# Swapping side chains on a minibinder for a peptidase C51 protein

Our target is a peptidase C51 domain-containing protein from Hyphomicrobiales.

Target sequence: MDQLAALNTPTSSTPSSNRIVGGRPAGCPSAFCGCGAALRVFGRIVPELNLAANWLRFPRTSPAPGMVAARRGHVFVLEQHVGGDVWMAYDANSGGHTTRIHARSLRGYTVVNPRGAEI

Starting minibinder: NPGYGLTERPLRFVLAPENVNESIEILEREAREPVMDPEDRRTSRDFARVLKRARDSSRGPEFLRRRLEENDSYQQLFMEFLQERRNR

Predicted structure:
Amino acid sequence: MDQLAALNTPTSSTPSSNRIVGGRPAGCPSAFCGCGAALRVFGRIVPELNLAANWLRFPRTSPAPGMVAARRGHVFVLEQHVGGDVWMAYDANSGGHTTRIHARSLRGYTVVNPRGAEI
Amino acid sequence: NPGYGLTERPLRFVLAPENVNESIEILEREAREPVMDPEDRRTSRDFARVLKRARDSSRGPEFLRRRLEENDSYQQLFMEFLQERRNR
């Protein structure tokens, strides 16, 4: 009788899944892609990084888990490689005032190392 | 945290002719960039149209405020332009 309940339990390891994981974090502005990325990467709000373009001041790097893809107007955190230039992304403010983990292409983005500012 | 940057002074600052026309030009260039994701290109194209309408309207700040409240991607782009200009 309970077999159907087990089938509805989400599994979190599927690279292609599109999963809403939250809304706007407390303390973030309404446009929260940079603020959400900083919370994911640093565990705290870094007000200068609310501006997506300021992420471009970090050193460029090859794509890898924990690195950040940035352009003017949007930023997201790389979680898991899917294939080619496609990554599962922690993608704050990705529509409907939500944060999603979903597949995104790196096309048009610069990948940076947010912990590499000292080099 | 409603209305980040959506008060009268920031709206008028972004809509000042010397600022808004540069923003429109940037967005239109992005809208034609073939390597950008199609939805990102569409957002840039559509926000350029919003800015043009606001620039050409006597009630442009209120029109822009409403459009920003409806679309978080527009708010992000507005914030980027506002802060970039303030840092000059």

Every structure here is predicted, and every change in binding is judged by a model's score rather than by experiment.

## I26F and D37Y

Let's begin with two swaps together, I26F and D37Y. The binder's Ile26, in helix 2, rests against the target's Arg72, while its loop residue Asp37 just grazes target Arg104 and Arg107.

This variant is a far poorer predicted binder, so the starting design remains our best so far, the incumbent. The model cannot place the variant reliably. Perhaps an aromatic ring crowds the arginines, but we can't tell which swap is responsible.

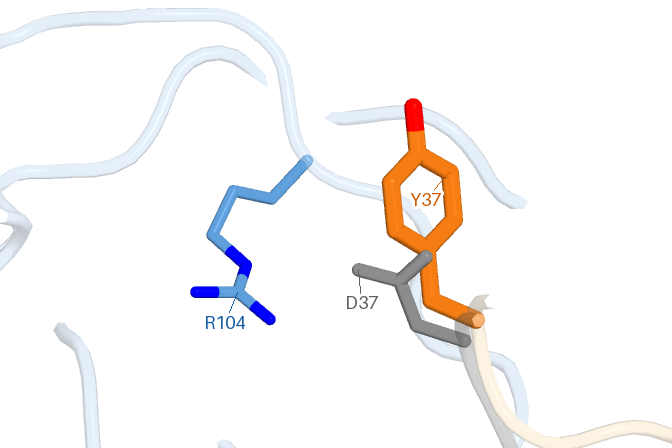
D37Y is overlaid on the earlier design's pose near Arg104, with the old side chain gray, the new one orange and the target blue. In every panel, a dashed line is a polar contact in that particular model; a bond that most other predictions lack is treated as absent in the text.

## V35A

Now take V35A, which trims a binder loop valine that brushes the target's Arg107 and Gly108.

We get a better predicted binder, and Ala35 is carried forward. The alanine settles against Arg107. Elsewhere, binder Leu77 meets target Arg72, binder Gln83 hydrogen-bonds to target Asn54, and binder Glu80 trades packing against target Gly73 for Ala53. Binder Asp72 stops packing against target His97. The smaller side chain may let the whole binder seat a little differently.

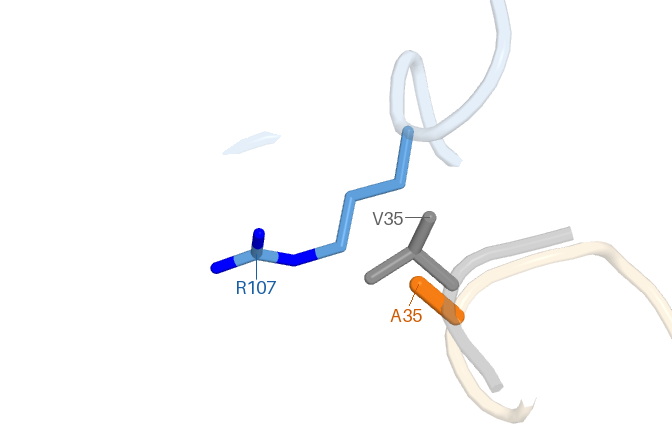
V35A is shown beside target Arg107, with the old binder overlaid on the new pose.

## E30Y

In helix 2, the binder's Glu30 forms salt bridges with the target's Arg71 and Arg72. E30Y replaces it with a large, neutral aromatic.

By the score, the result is far inferior to the incumbent, and there is no trustworthy pose to inspect. Either the missing charge or the added bulk could be the cause.

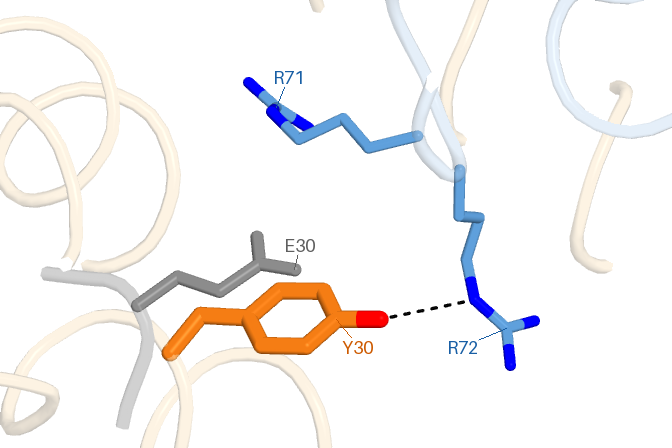
E30Y is shown with target Arg71 and Arg72.

## E30A

What about a small side chain there? E30A replaces the same glutamate, the partner of target Arg71 and Arg72, with alanine.

This too is a far poorer predicted binder, with no dependable placement, so Glu30 stays. Bulk can't explain both results. What tyrosine and alanine both lack is a carboxylate, which suggests that these arginines need an acidic partner here.

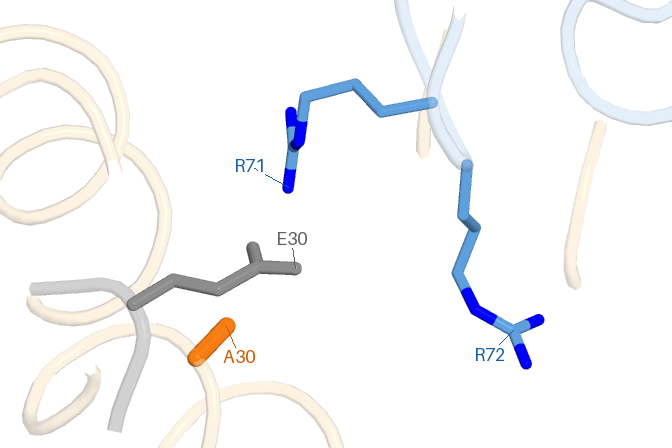
E30A appears beside target Arg71 and Arg72.

## D37R and D40N

Next come D37R and D40N. The binder's Asp37 makes a salt bridge to target Arg104. Its Asp40, in helix 3, lies against target Arg71, pairs with the charges of both arginines, and hydrogen-bonds to target Tyr109.

The variant is far inferior by the score, and its docking is uncertain. Reversing one charge and erasing another probably suits this basic patch badly, although we can't separate the two effects.

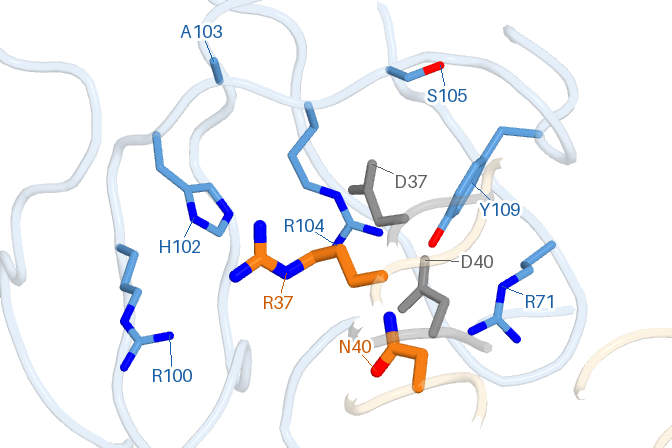
D37R and D40N are shown among target residues including Arg71, Arg104 and Tyr109.

## A35D and D37W

A35D and D37W both fall in the binder's loop, where Ala35 leans on target Arg107 and Asp37 pairs with target Arg104.

The pair gives a poorer predicted binder, and the incumbent stands. Asp35 makes a backbone-to-backbone hydrogen bond with target Gly108, Trp37 lies against target Ser105, and binder Asp72 gains packing with target Asn93. These additions apparently don't repay the loss of the loop's arginine contacts.

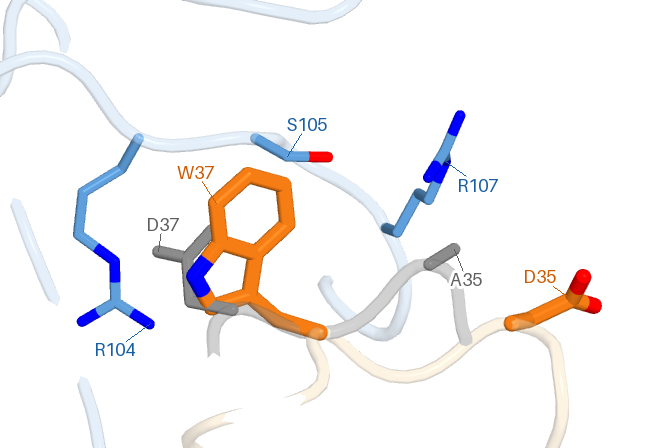
A35D and D37W are drawn with target Arg104, Ser105 and Arg107.

## S73E

We move to helix 5 for S73E. The binder's Ser73 has no consistent contact with the target.

The score rates this variant far inferior. Glu73 only skims target Arg104, and the binder shifts. Its Asp72 picks up target Gly95 and Gly96, and its Met79 meets target Ala31. Meanwhile, binder Ala35, Asp37 and Gln75 lose their respective interactions with target Arg107, Arg104 and Ser30. Possibly the longer, charged side chain doesn't fit the original arrangement. So a position without contacts isn't necessarily free to change.

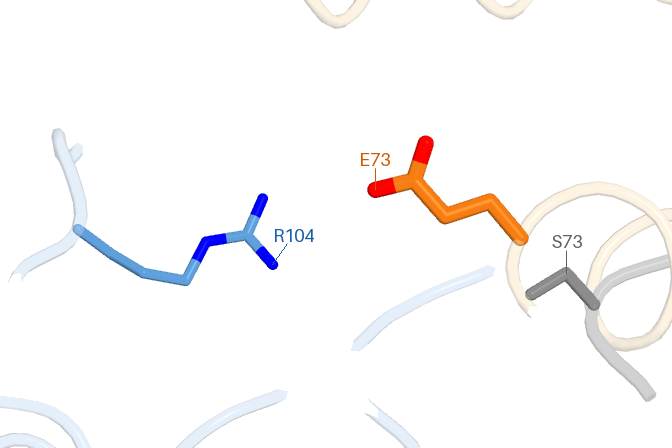
S73E is shown near target Arg104.

## N1H and E80R

Here N1H changes the binder's first residue, which has no stable target contact, and E80R reverses a charge in helix 5. Glu80 sits against target Leu51, Ala53 and Arg72, and hydrogen-bonds to the target backbone at Ala52, Ala53 and Gly73.

We get a far poorer predicted binder, which the model can't dock with confidence. Arg80 is the likelier culprit, since it brings a long, positive side chain toward target Arg72, but this variant doesn't isolate it.

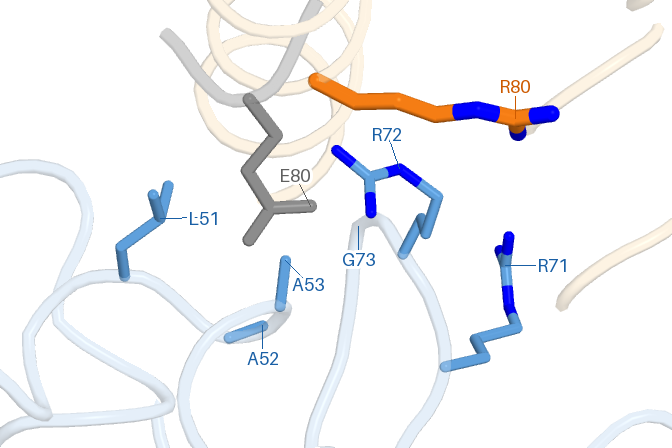
E80R is drawn with target Leu51 to Ala53 and Arg71 to Gly73.

## E80A and R85L

E80A removes that same glutamate's carboxylate, with its hydrogen bonds to the target backbone. Alongside it, R85L replaces a helix 5 arginine that has no regular partner on the target.

This is a far better predicted binder, and both swaps join Ala35 in the incumbent. Ala80 touches only target Arg72, and Leu85 makes no lasting contact. Binder Asp37 even loses its salt bridge to target Arg104, as does binder Asp40 to target Arg71.

The contacts alone don't explain the gain. Burying a carboxylate means stripping away its water, and Glu80's hydrogen bonds may not have covered that cost. Leu85 could also help through the binder's own fold, so the credit belongs to the pair.

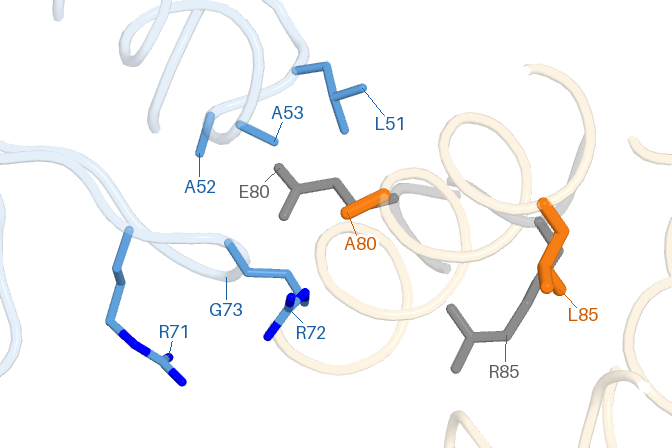
E80A and R85L are shown with target residues including Leu51, Ala53 and Arg72.

## M36E, D37Q, M79S and F81E

Now consider M36E, D37Q, M79S and F81E together. In the binder's loop, Met36 grazes target Arg71, Arg107 and Gly108, and Asp37 grazes target Ser105 and Arg107. In helix 5, Met79 brushes target Leu51 and Phe81 rests on target Arg72.

The combination is far inferior by the score. Glu36 and Glu81 do form salt bridges, to Arg71 and Arg72 respectively, while Gln37 and Ser79 make only glancing contact. But binder Glu84 loses its bridge to Arg72, and binder Asp40 loses its hydrogen bond to target Tyr109. The new acids may be competing with established ones.

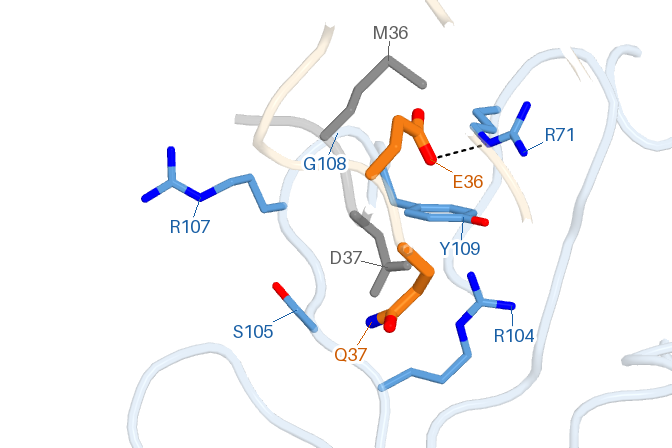
M36E and D37Q appear with target residues including Arg71, Arg104 and Ser105.

## P2S, A35D, F81I and E84I

This variant combines P2S, A35D, F81I and E84I. The binder's Pro2 has no settled target contact, and Ala35 has a backbone hydrogen bond with target Arg107. Binder Phe81 and Glu84 both hold target Arg72, by packing and by a salt bridge respectively.

The outcome is a far poorer predicted binder. Ser2 skims target Pro29 and Ser30, Asp35 bonds backbone to backbone with target Gly108, and binder Asp40 regains its bridge to target Arg71. Around Arg72, Ile81 falls out of contact and Ile84 offers only packing. That loosened hold is a plausible cause.

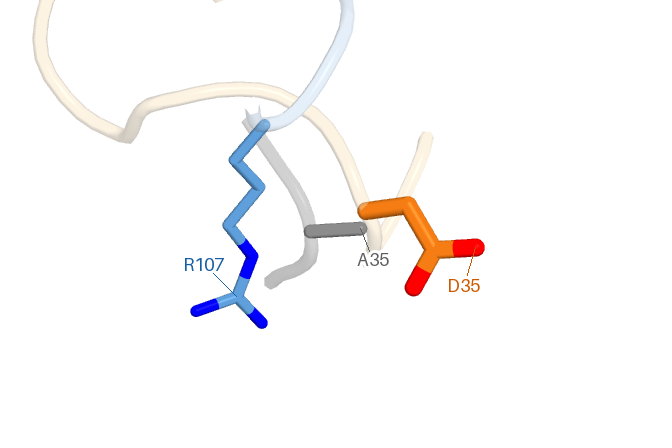
A35D is shown beside target Arg107.

## A80L

With A80L, we enlarge the binder alanine that touches target Arg72 while keeping it nonpolar.

By the score, leucine is far inferior, and no reliable pose emerges. Because this swap comes alone and adds no charge, it suggests that space at position 80 is tight. That would also fit what we saw with glutamate and arginine.

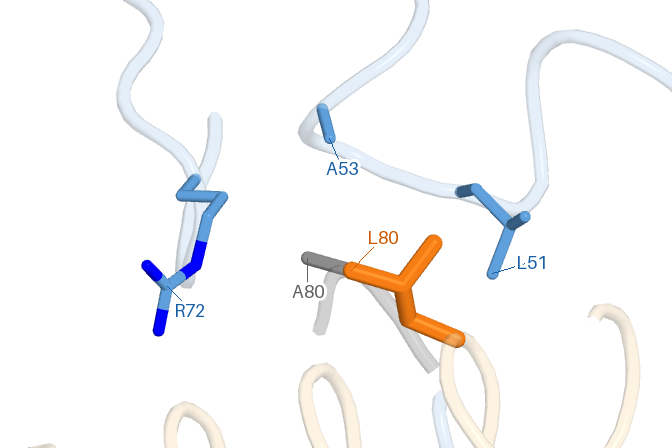
A80L is drawn with target Leu51, Ala53 and Arg72.

## P2R and Q76Y

P2R changes the binder proline that still has no firm contact, and Q76Y changes a helix 5 glutamine. Gln76 hydrogen-bonds to the target backbone at Ala31, Asn50 and Ala52, and nestles against target Cys33, Leu51 and Gly73.

Together they make a far poorer predicted binder. Arg2 finds no partner. Tyr76 bonds to the backbone of target Ala31, Phe32 and Cys33 and lies against those residues and Gly73, while binder Asp37 gains a backbone hydrogen bond with target Arg107. Notice that the links to target Asn50 through Ala52 are gone. Glutamine's amide, both donor and acceptor, may tie these target segments together in a way tyrosine can't.

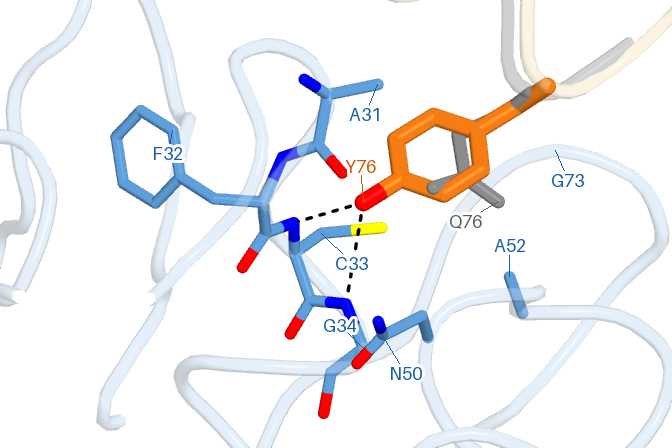
Q76Y is shown among target residues including Ala31, Phe32, Cys33, Asn50 and Ala52.

## Y4E, G5A, S44D and M79F

Let's turn to Y4E, G5A, S44D and M79F. Tyr4 and Gly5, in the binder's opening loop, have no persistent target contacts. Its Ser44, in helix 3, lightly touches target Arg71, and its Met79 brushes target Leu51.

This variant is superior by the score, and all four swaps enter the incumbent. Asp44 forms a salt bridge with Arg71. Glu4 and Ala5 remain without partners and Phe79 only brushes Leu51, but binder Pro2 now tucks against target Pro29, Asn50 and Leu51. The new charge pair and the newly engaged loop could each contribute, and no swap can claim the gain alone.

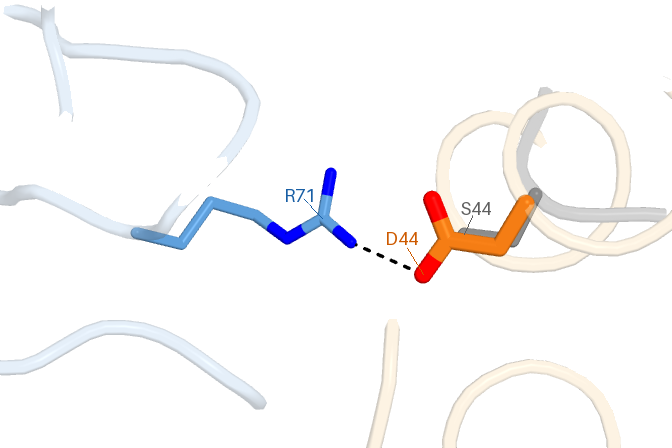
S44D is shown with target Arg71.

## A80L and F81V

A80L and F81V enlarge one binder side chain and shrink its neighbour. Both Ala80 and Phe81 lie against target Arg72.

The result is a far poorer predicted binder. Leu80 still touches Arg72, but Val81 loses hold, and binder Arg29 ends up near Arg72, positive against positive. Binder Asp72 gives up a hydrogen bond to target Asn93 while meeting target Ser30, and binder Asp40 and Gln76 lose packing with target Tyr109 and Gly73 respectively. A smaller neighbour doesn't appear to rescue leucine, and losing the ring may carry its own cost.

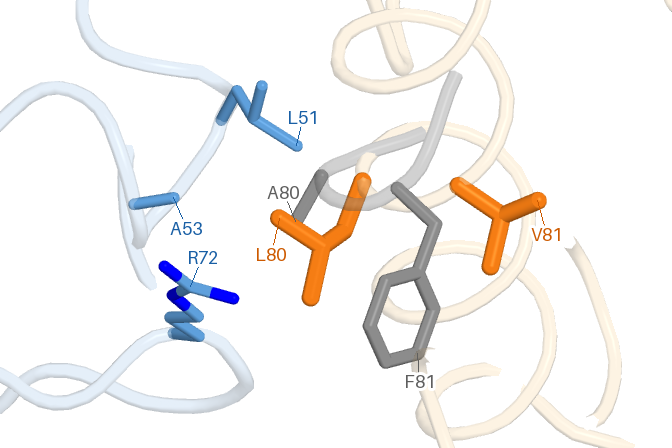
A80L and F81V appear with target Leu51, Ala53 and Arg72.

## Q75T

Q75T puts a shorter, branched side chain into helix 5, where the binder's Gln75 rests against target Ala31.

The variant is far inferior by the score, and its position on the target is unresolved. That modest contact hardly explains so large a drop. Threonine's lower preference for helices may contribute.

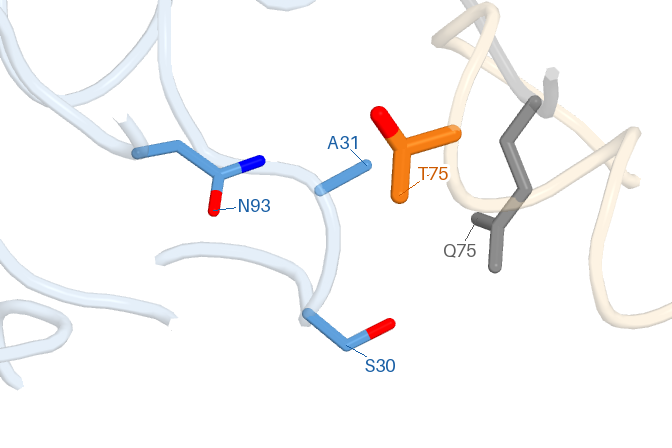
Q75T is drawn with target Ser30, Ala31 and Asn93.

## The design with Y4E, G5A, V35A, S44D, M79F, E80A and R85L

Our best design overall carries these seven swaps, and it is a far better predicted binder than the start, with a confidently modelled interface.

Final sequence: NPGEALTERPLRFVLAPENVNESIEILEREAREPAMDPEDRRTDRDFARVLKRARDSSRGPEFLRRRLEENDSYQQLFFAFLQELRNR

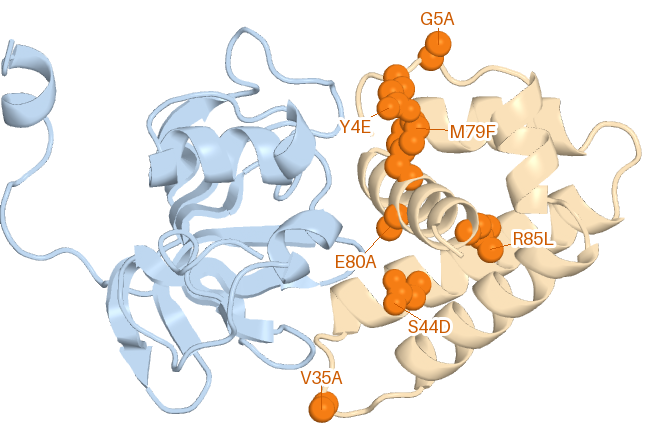
The whole final complex is shown with the target pale blue, the binder pale orange and the side chains that differ from the start as orange spheres.

So what does this target want? First, the predictions favor well-placed acids facing its arginines. Binder Glu30 pairs with target Arg71 and Arg72, and binder Asp40, Asp44 and Glu84 pair with target Arg104, Arg71 and Arg72 respectively. The evidence is cleanest for Glu30, where both single swaps fare badly.

Second, they favor a close fit along the binder's helix 5. That means a small alanine at 80, with nonpolar Leu77 and aromatic Phe81 joining it against target Arg72. It also means glutamine at 75, against target Ala31, and at 76, bonding to the target's backbone. Around these, binder Asp72 hydrogen-bonds to target Asn93 and His97, binder Gln83 bonds to target Asn54, and binder Pro2 adds packing. At binder loop position 35, alanine is preferred to valine.

The predictions argue against bulk at binder position 80, glutamate at 73 and threonine at 75. Less directly, they discourage stripping partners from target Arg72 or adding acids that displace existing ones. They favor a matched size and charge at each site over simply making more contacts.